A helical binder for an Actinomadura anti-sigma factor antagonist

A cysteine, set between an aspartate and a serine, marks this site on the target, an anti-sigma factor antagonist from Actinomadura. All structures here, and all verdicts on whether binding rises, falls or holds, come from computation rather than measurement.

Target sequence: MNLSLRTGPAERVAVVHIGGEIDIACADGMRDHLMAALRAAEDALVVDFAGVEFMDCSGLRALVAARARAEFLRKRLYLASVPERVQRIIRLGGLDGAFAYCNEAAVPDHVLS

Starting binder: SSDKEFDELQKRLKARLNRTFKYLKKFDSEEAKRVIEEGKRRLKAIIKKGEKFKKEGRKEEFDEEFDRLNFFLTAALEILKLKERLENLKKIAN

Predicted structure:
């Protein structure tokens, strides 16, 4: 398992930094981490993919679960710094229109509106 | 050389795919066996295409072929996991 997870300090917007490889061995752990970060954030969660080297369908399923939870909690979920390889996996899943994106892990103005 | 780089890439990609096969084998079901067999057929086809990709220096396209196959296998794996969870929920509800 080569997954790293780190949540930065934030009250309104939480940022989770992901690194390494996301596969079936660690996807459930990633999902649980994202769920906890969503509960702690008042408004939004940003998932930062800058350090992600690989993701498969198990990782994609974890993101879908996080999006569903965000909708239930009436919070926003954004993906940031998504590498082309990860974007390819999202497209393979038919989900390229299913997520909101932002350009950086910092809180963009449109997230606060 | 570029030939050595391509061979190293193929080795890494095959190793990742073999890890996915290992997870599929844990289900010990006819559906999992069919998925594994289809996966092996597709892998053989990708390796055959790999000689052309190697000659043409098309490492990204070769990498994409492995990503497509691994996505198929892991999608099937997630479906198998979901079916198992649903069967367990039905037992609890009864």
């Amino acid at each position: 398992m080569n997954l790293s997870l780190r949540t930065g300090p934030a009250e309104r917007v939480a940022v989770v930094h992901i690194g390494g490889e996301i596969d079936i061995a660690c996807a459930d752990g990633m999902r649980d981490h994202l769920m906890a970060a969503l509960r702690a954030a008042e408004d939004a969660l940003v998932v930062d993919f800058a350090g992600v080297e690989f993701m498969d369908c198990s990782g994609l399923r974890a993101l879908v679960a996080a999006r569903a939870r965000a909708e239930f909690l009436r919070k926003r979920l954004y993906l940031a710094s998504v590498p082309e390889r990860v974007q390819r996996i999202i497209r393979l899943g038919g989900l390229d229109g299913a997520f909101a994106y932002c350009n950086e892990a910092a809180v963009p103005d449109h997230v606060l509106s | 050389s570029s030939d050595k780089e391509f061979d190293e890439l193929q080795k890494r990609l095959k190793a990742r795919l073999n890890r996915t096969f290992k997870y599929l084998k844990k289900f010990d079901s006819e559906e999992a066996k069919r998925v594994i067999e289809e996966g092996k057929r597709r892998l053989k086809a990708i390796i055959k295409k790999g000689e052309k990709f190697k000659k043409e220096g098309r490492k990204e396209e070769f990498d994409e072929e492995f990503d497509r196959l691994n996505f198929f296998l892991t999608a099937a794996l997630e479906i198998l996991k979901l079916k198992e969870r649903l069967e367990n929920l039905k037992k609890i509800a009864n």

The binder's third helix lies across the target's Cys57 and a hydrophobic patch that includes Ile89 and Leu92, flanked by Arg61, Arg85 and Arg88. Its first helix faces the target's Glu21, Ile24 and Phe54. Each step makes three replacements in the running best, initially the starting binder, and they carry forward only if the variant beats it.

Step 1. Is the variant with Y23M, D63N and E78F predicted to bind more strongly, more weakly or the same? Much more weakly, with no reliable placement on the target. Binder Tyr23 originally rests on target Ile24, while Asp63 and Glu78 form salt bridges, the first to target Arg85 and Arg88, the second to target Arg61. Removing both acids may cost too much attraction to this basic surface.

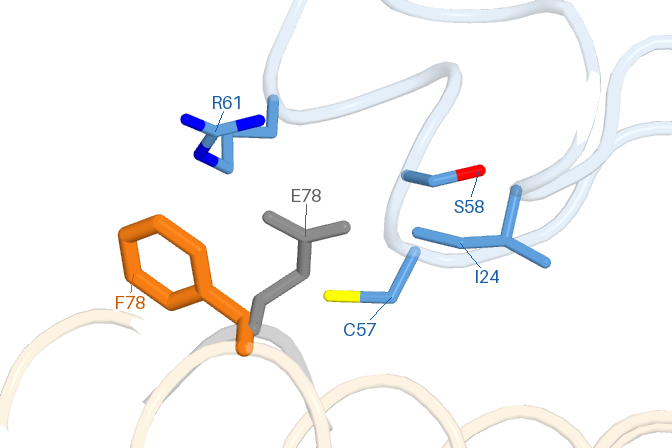
E78F near target Ile24, Cys57, Ser58 and Arg61, with the old side chain gray, the new one orange and target residues blue. The close-ups each come from a single predicted structure, whose polar contacts are dashed; the discussion ignores those that don't recur across predictions.

Step 2. Do L13V, L77Q and E78R improve predicted binding? No, this is a regression. Binder Val13 loses leucine's faint touch on target Arg85, and Gln77 still lies against target Ile24. At binder position 78, a salt bridge to target Arg61 and a hydrogen bond to target Ser58 give way to two positive charges side by side, a plausible source of repulsion.

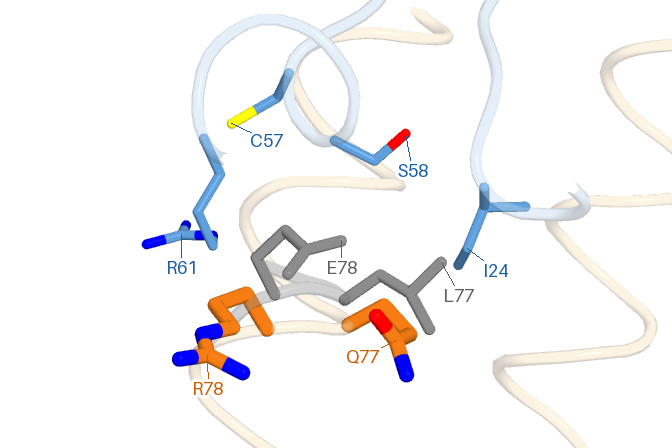
E78R and L77Q beside target Ile24, Ser58 and Arg61.

Step 3. Do F71L, T74R and E78F reduce the binder's modelled hold? Yes, sharply, and no dependable complex emerges. In the running best, binder Phe71 spreads over target Cys57, Leu60, Ile89, Leu92 and Gly93, and Thr74 hydrogen-bonds to the backbone of that cysteine. Leucine may underfill the patch, while arginine may be too long for threonine's place.

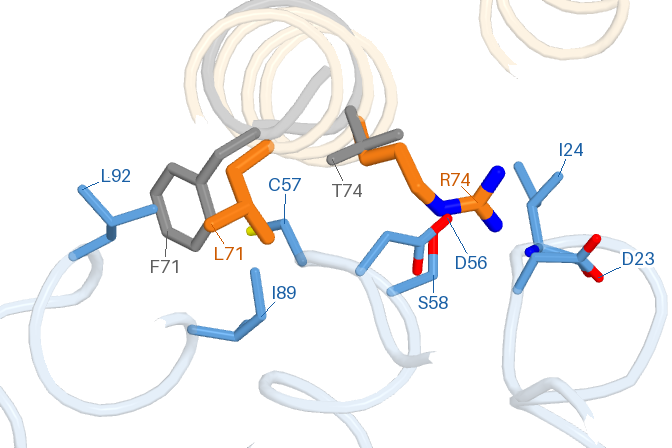
T74R and F71L overlaid on the earlier pose, near target Asp56, Cys57, Ile89 and Leu92.

Step 4. Is binding expected to be tighter or looser after R16M, E60D and E64Q? Far looser, with the binder's position uncertain. The replacements remove the charges that pair binder Arg16 with target Glu21 and binder Glu64 with target Arg88, and shorten the peripheral Glu60. Their separate costs cannot be told apart.

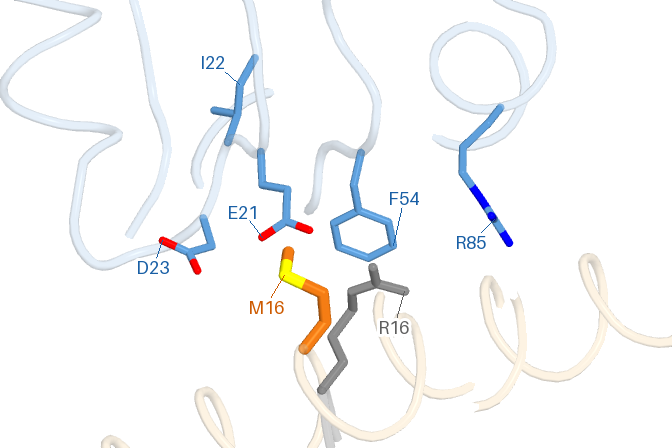
R16M near target Glu21, Phe54 and Arg85.

Step 5. If a variant with D67E, A75I and R85L were built, would it be expected to beat the running best? Probably not; it falls far short and finds no convincing fit. Removing the binder's own Arg85 should ease repulsion from target Arg61. However, binder Asp67 already bridges target Arg85 and Arg88, so extra length could misplace its charge, and a branched isoleucine at 75 may crowd target Cys57.

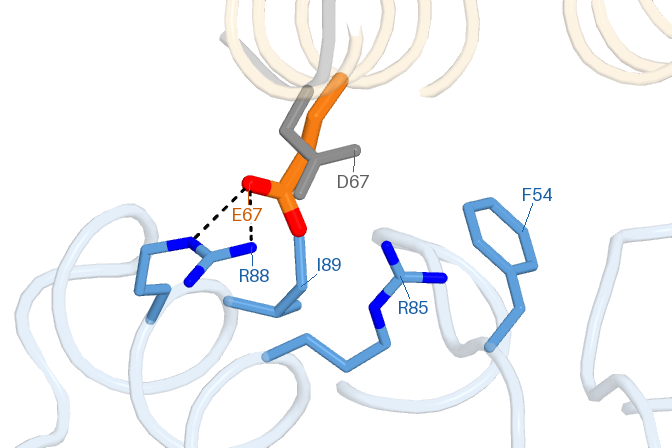
D67E with target Arg85, Arg88 and Ile89.

Step 6. Do E64Y, R68L and T74K compromise predicted binding? Yes, severely, leaving no trustworthy pose. Binder Glu64 gives up the charge it offers target Arg88, and Arg68 no longer supplies its long stem to target Leu92. Lysine at binder position 74, like arginine earlier, may be too large to sit against target Asp56 and Cys57.

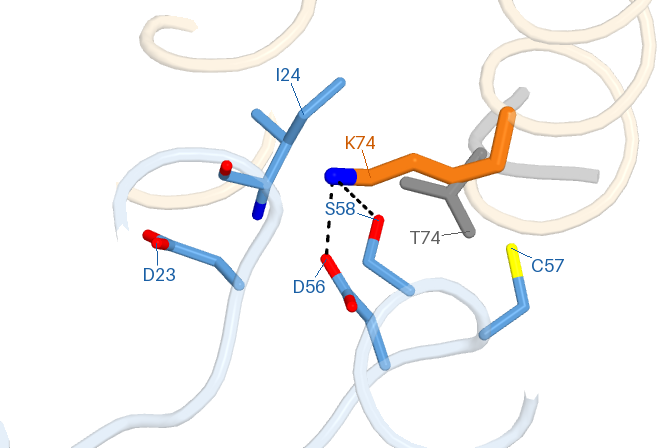
T74K near target Asp56, Cys57 and Ser58.

Step 7. Do R16M, D67E and N70S make a stronger, weaker or unchanged binder in the model? A much weaker one, without a settled pose. Binder Asn70 only grazes target Phe54 and Asp56 beforehand. Suspicion falls more on the other two replacements, which alter salt-bridging residues and have each appeared in a losing variant, though neither is tested alone.

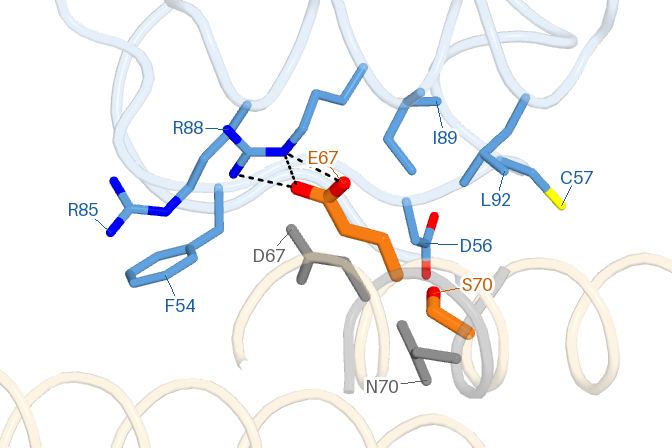
D67E and N70S near target Phe54, Asp56, Arg85 and Arg88.

Step 8. Are L13S, E64K and K81H a predicted improvement? No, they are a setback. Binder Lys64 still leans on target Arg88 but cannot form glutamate's salt bridge, which may explain the decline. Binder Ser13 has no lasting contact and His81 only brushes target Ile24. Elsewhere, the binder loses its contact with target Leu92 through Arg68 and its hydrogen bond to target Ser58.

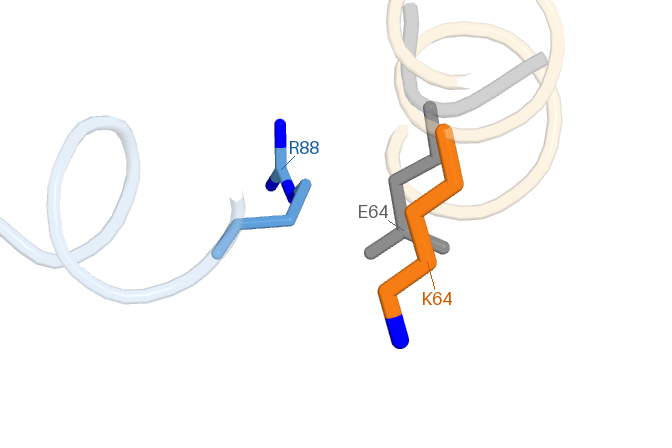
E64K beside target Arg88.

Step 9. Is the computed hold reduced by Y23R, T74S and A75K? No, it becomes firmer, and this variant is now the running best. Binder Arg23 keeps tyrosine's contact with target Ile24 and adds a salt bridge to target Asp23, a plausible gain. The small binder Ser74 preserves the hydrogen bond to the backbone of target Cys57, while Lys75 lies against that cysteine. Binder Asn70 also settles onto target Phe54.

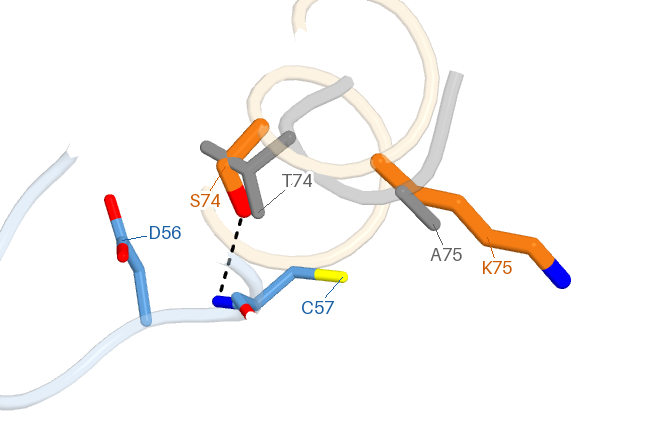
T74S and A75K beside target Asp56 and Cys57.

Step 10. Tighter or looser predicted binding after L13D, R16I and R34K? Tighter, so all three carry forward. Binder Asp13 turns a glancing contact with target Arg85 into a salt bridge. Binder Ile16 gives up the bridge to target Glu21, but stays on target Phe54 and removes a positive charge near target Arg85. Together they seem to suit that arginine better. Binder position 34 has no consistent contact before or after.

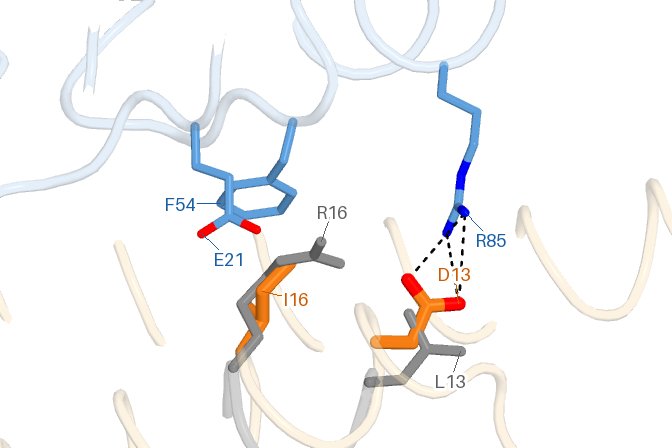
R16I and L13D with target Glu21, Phe54 and Arg85.

Step 11. Would a binder carrying R23K, E64D and L77H be predicted to outdo the running best? Probably not; it trails badly and its pose shifts. Binder Lys23 keeps the positive charge yet loses the bridge to target Asp23, and His77 hardly reaches target Ile24, which leucine covered. Binder Asp64 does pair with target Arg88, apparently too little to compensate.

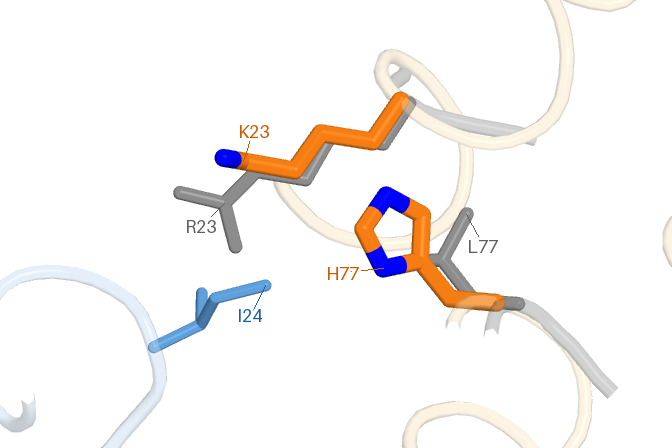
R23K and L77H near target Ile24, with the old binder overlaid on the new pose.

Step 12. Does modelled binding suffer with D13E, I16L and E78K? Yes, heavily, and no credible arrangement appears. The first two are conservative changes to the binder's contacts with target Arg85 and Phe54. The likelier problem is binder Lys78, which, like arginine before it, brings a positive charge toward target Arg61.

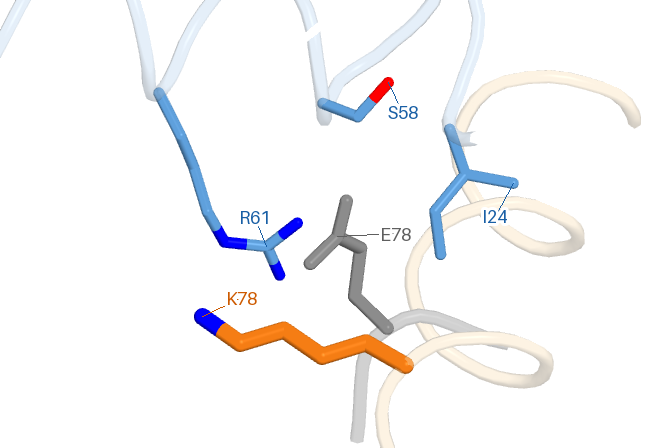
E78K near target Ile24, Ser58 and Arg61.

Step 13. Where do D13E, E64H and F71K fall in the predictions: stronger, weaker or no change? Far weaker, with the docking unresolved. Replacing binder Phe71 with lysine offers a charge to the hydrophobic patch around target Ile89 and Leu92, which is probably costly. The binder's contacts with target Arg85 and Arg88, through Asp13 and Glu64, are altered as well.

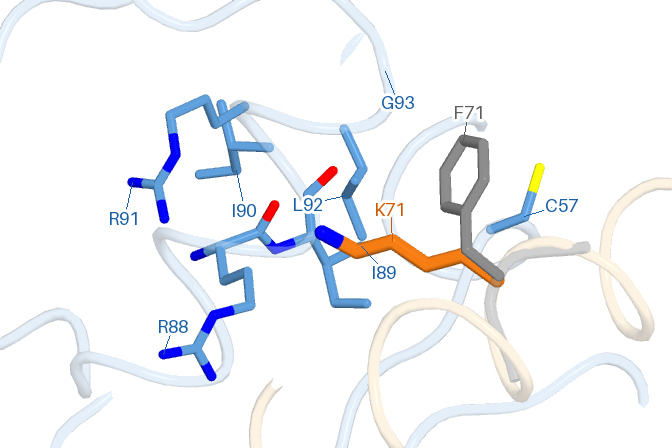
F71K overlaid on the earlier pose, near target Cys57, Ile89, Leu92 and Gly93.

Step 14. Is computed binding improved by D63H, F66Y and D67S? No, it is much worse, and the binder has no reliable position. Binder Phe66 only skims target Arg85, but Asp63 forms a salt bridge with it and Asp67 pairs with both it and target Arg88. Losing both acids at once probably leaves these arginines poorly matched.

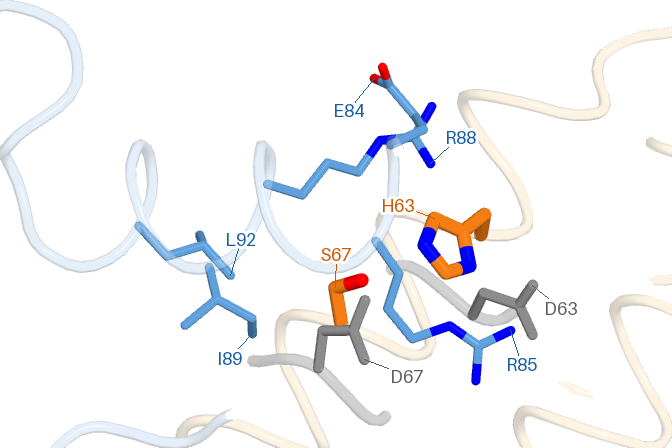
D67S and D63H near target Glu84, Arg85 and Arg88.

Step 15. Do R23L, E64M and F66M loosen the predicted grip? Yes, greatly. Binder Leu23 cannot bridge to target Asp23 and scarcely meets target Ile24. The methionines keep roughly the old contacts, but the binder's Asp63 salt bridge to target Arg85 and Glu78 hydrogen bond to target Ser58 disappear. Greasier side chains seem a poor trade for these polar links.

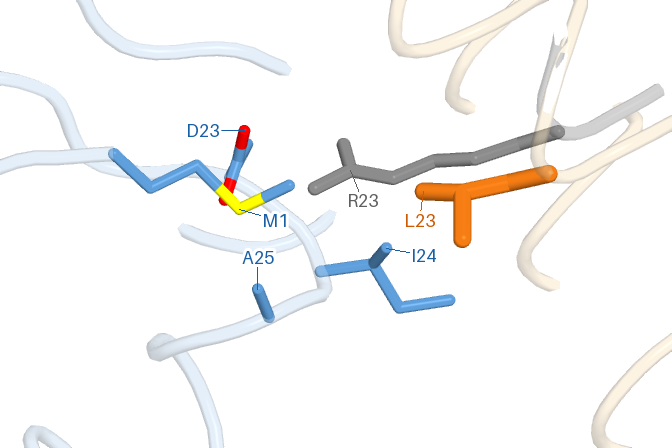
R23L near target Asp23, Ile24 and Ala25.

Step 16. Should binding be tighter or looser with I16Y, D63A and E78L? The prediction is tighter, making this the running best. Binder Tyr16 covers target Glu21 as well as Phe54. Binder Ala63 and Leu78 give up salt bridges but still lie against target Arg85 and Arg61, respectively. Binder Asn70 gains a hydrogen bond to the backbone of target Met55 and a contact with target Asp56. Closer seating may outweigh the lost charges, so neither acid is essential in this setting.

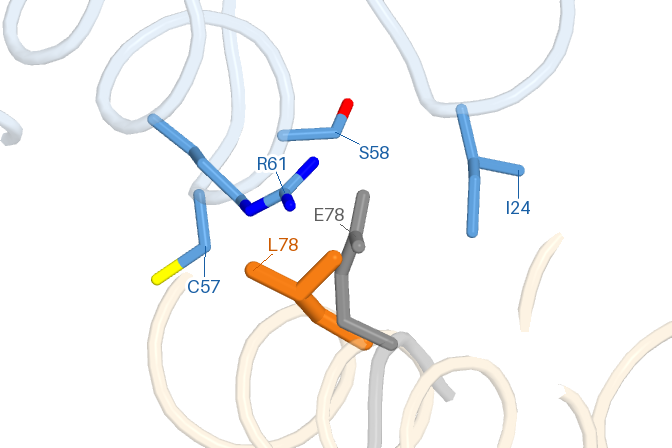
E78L with target Ile24, Ser58 and Arg61.

Step 17. Once built, would a variant with D67F, R68V and F71A be expected to surpass the running best? Very unlikely; it falls far behind, with no stable placement. The changes remove the acid that binder Asp67 presents to target Arg85 and Arg88, and shrink both binder side chains resting on target Leu92. A phenylalanine one turn away apparently cannot stand in for binder Phe71.

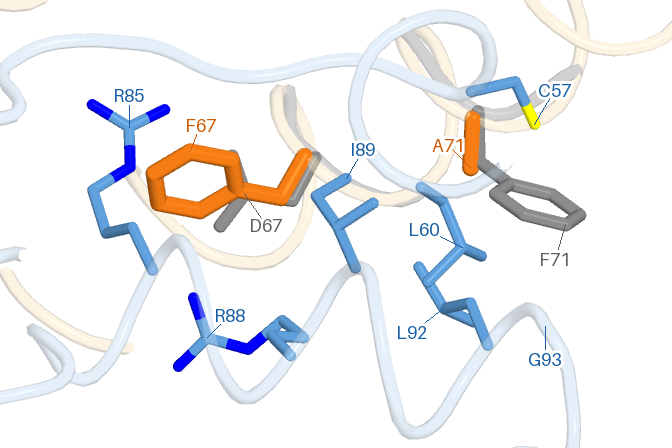
D67F and F71A overlaid on the earlier pose, near target Arg85, Arg88, Ile89 and Leu92.

Step 18. Do R12V, A63S and D67Q harm predicted binding? Yes, binding is compromised. Binder Val12 loses arginine's hydrogen bond to the backbone of target Glu53. Binder Ser63 and Gln67 hydrogen-bond to target Arg85, and Gln67 also to target Arg88, but the salt bridges from position 67 are gone and binder Asn70 loses its contacts with the target loop. Neutral hydrogen bonds seem not to repay those losses, even with a new bridge from binder Glu64 to target Arg88.

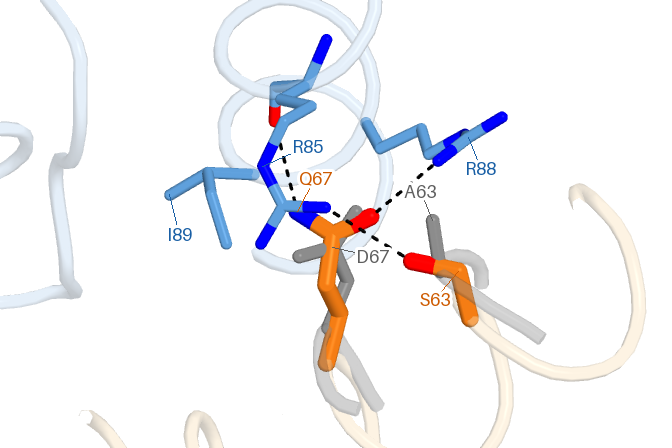
D67Q and A63S with target Arg85, Arg88 and Ile89.

Step 19. Stronger, weaker or unchanged: what is predicted for E60K, E64Y and F71P? Much weaker, with no clear pose. Binder Lys60 reverses a charge that now pairs with target Arg88, and Tyr64 removes another acid beside it. Proline at binder position 71 takes the aromatic ring off the hydrophobic patch and probably distorts the helix.

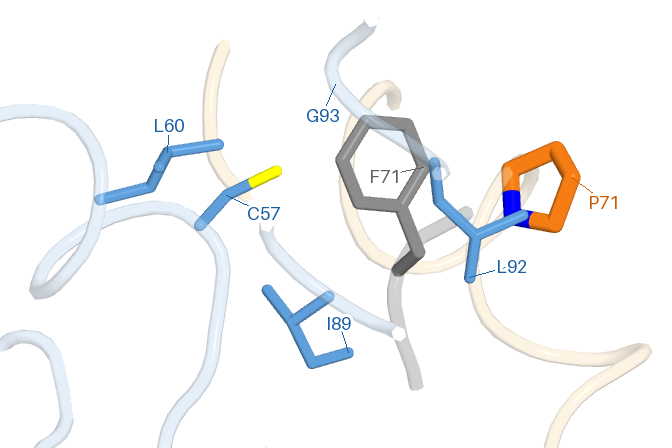
F71P overlaid on the earlier pose, near target Cys57, Ile89 and Leu92.

The best design overall comes from step 16. It carries L13D, R16Y, Y23R, R34K, D63A, T74S, A75K and E78L, has a confidently modelled interface, and is predicted to bind far better than the start.

Final binder: SSDKEFDELQKRDKAYLNRTFKRLKKFDSEEAKKVIEEGKRRLKAIIKKGEKFKKEGRKEEFAEEFDRLNFFLSKALLILKLKERLENLKKIAN

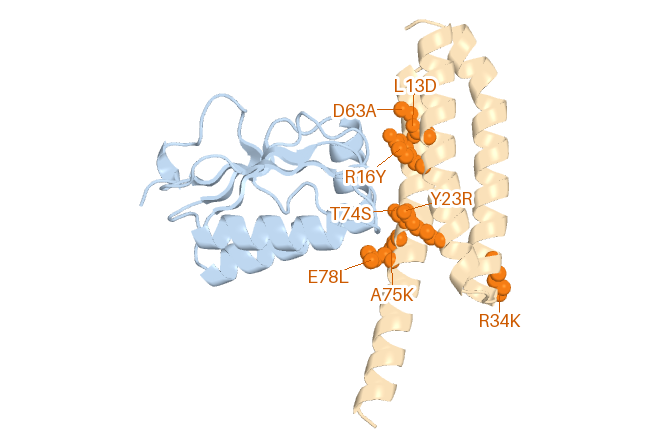
The final complex, with the target pale blue, the binder pale orange and the side chains that differ from the start as orange spheres.

Because replacements always come in groups, what this target wants is an inference. At the centre, the predictions favor binder Phe71 over target Cys57, Ile89, Leu92 and Gly93, with Arg68 alongside. They also favor a small hydroxyl side chain at binder position 74, bonding to the backbone of target Cys57, and Asn70 against the adjoining loop.

Around this core, they favor acids facing target Arg85 and Arg88: binder Asp13, Glu60, Glu64 and especially Asp67, while alanine serves at 63. On the other flank, binder Arg19 and Arg23 meet the target's acidic Glu21 and Asp23, Tyr16 covers target Phe54, and Leu77 and Leu78 rest on target Ile24 and Arg61, respectively.

The predictions argue against long basic side chains at binder position 74, a positive charge or phenylalanine at 78, and giving up Arg23. Every variant that replaces binder Glu64, Asp67 or Phe71 fares worse, even when the change looks conservative.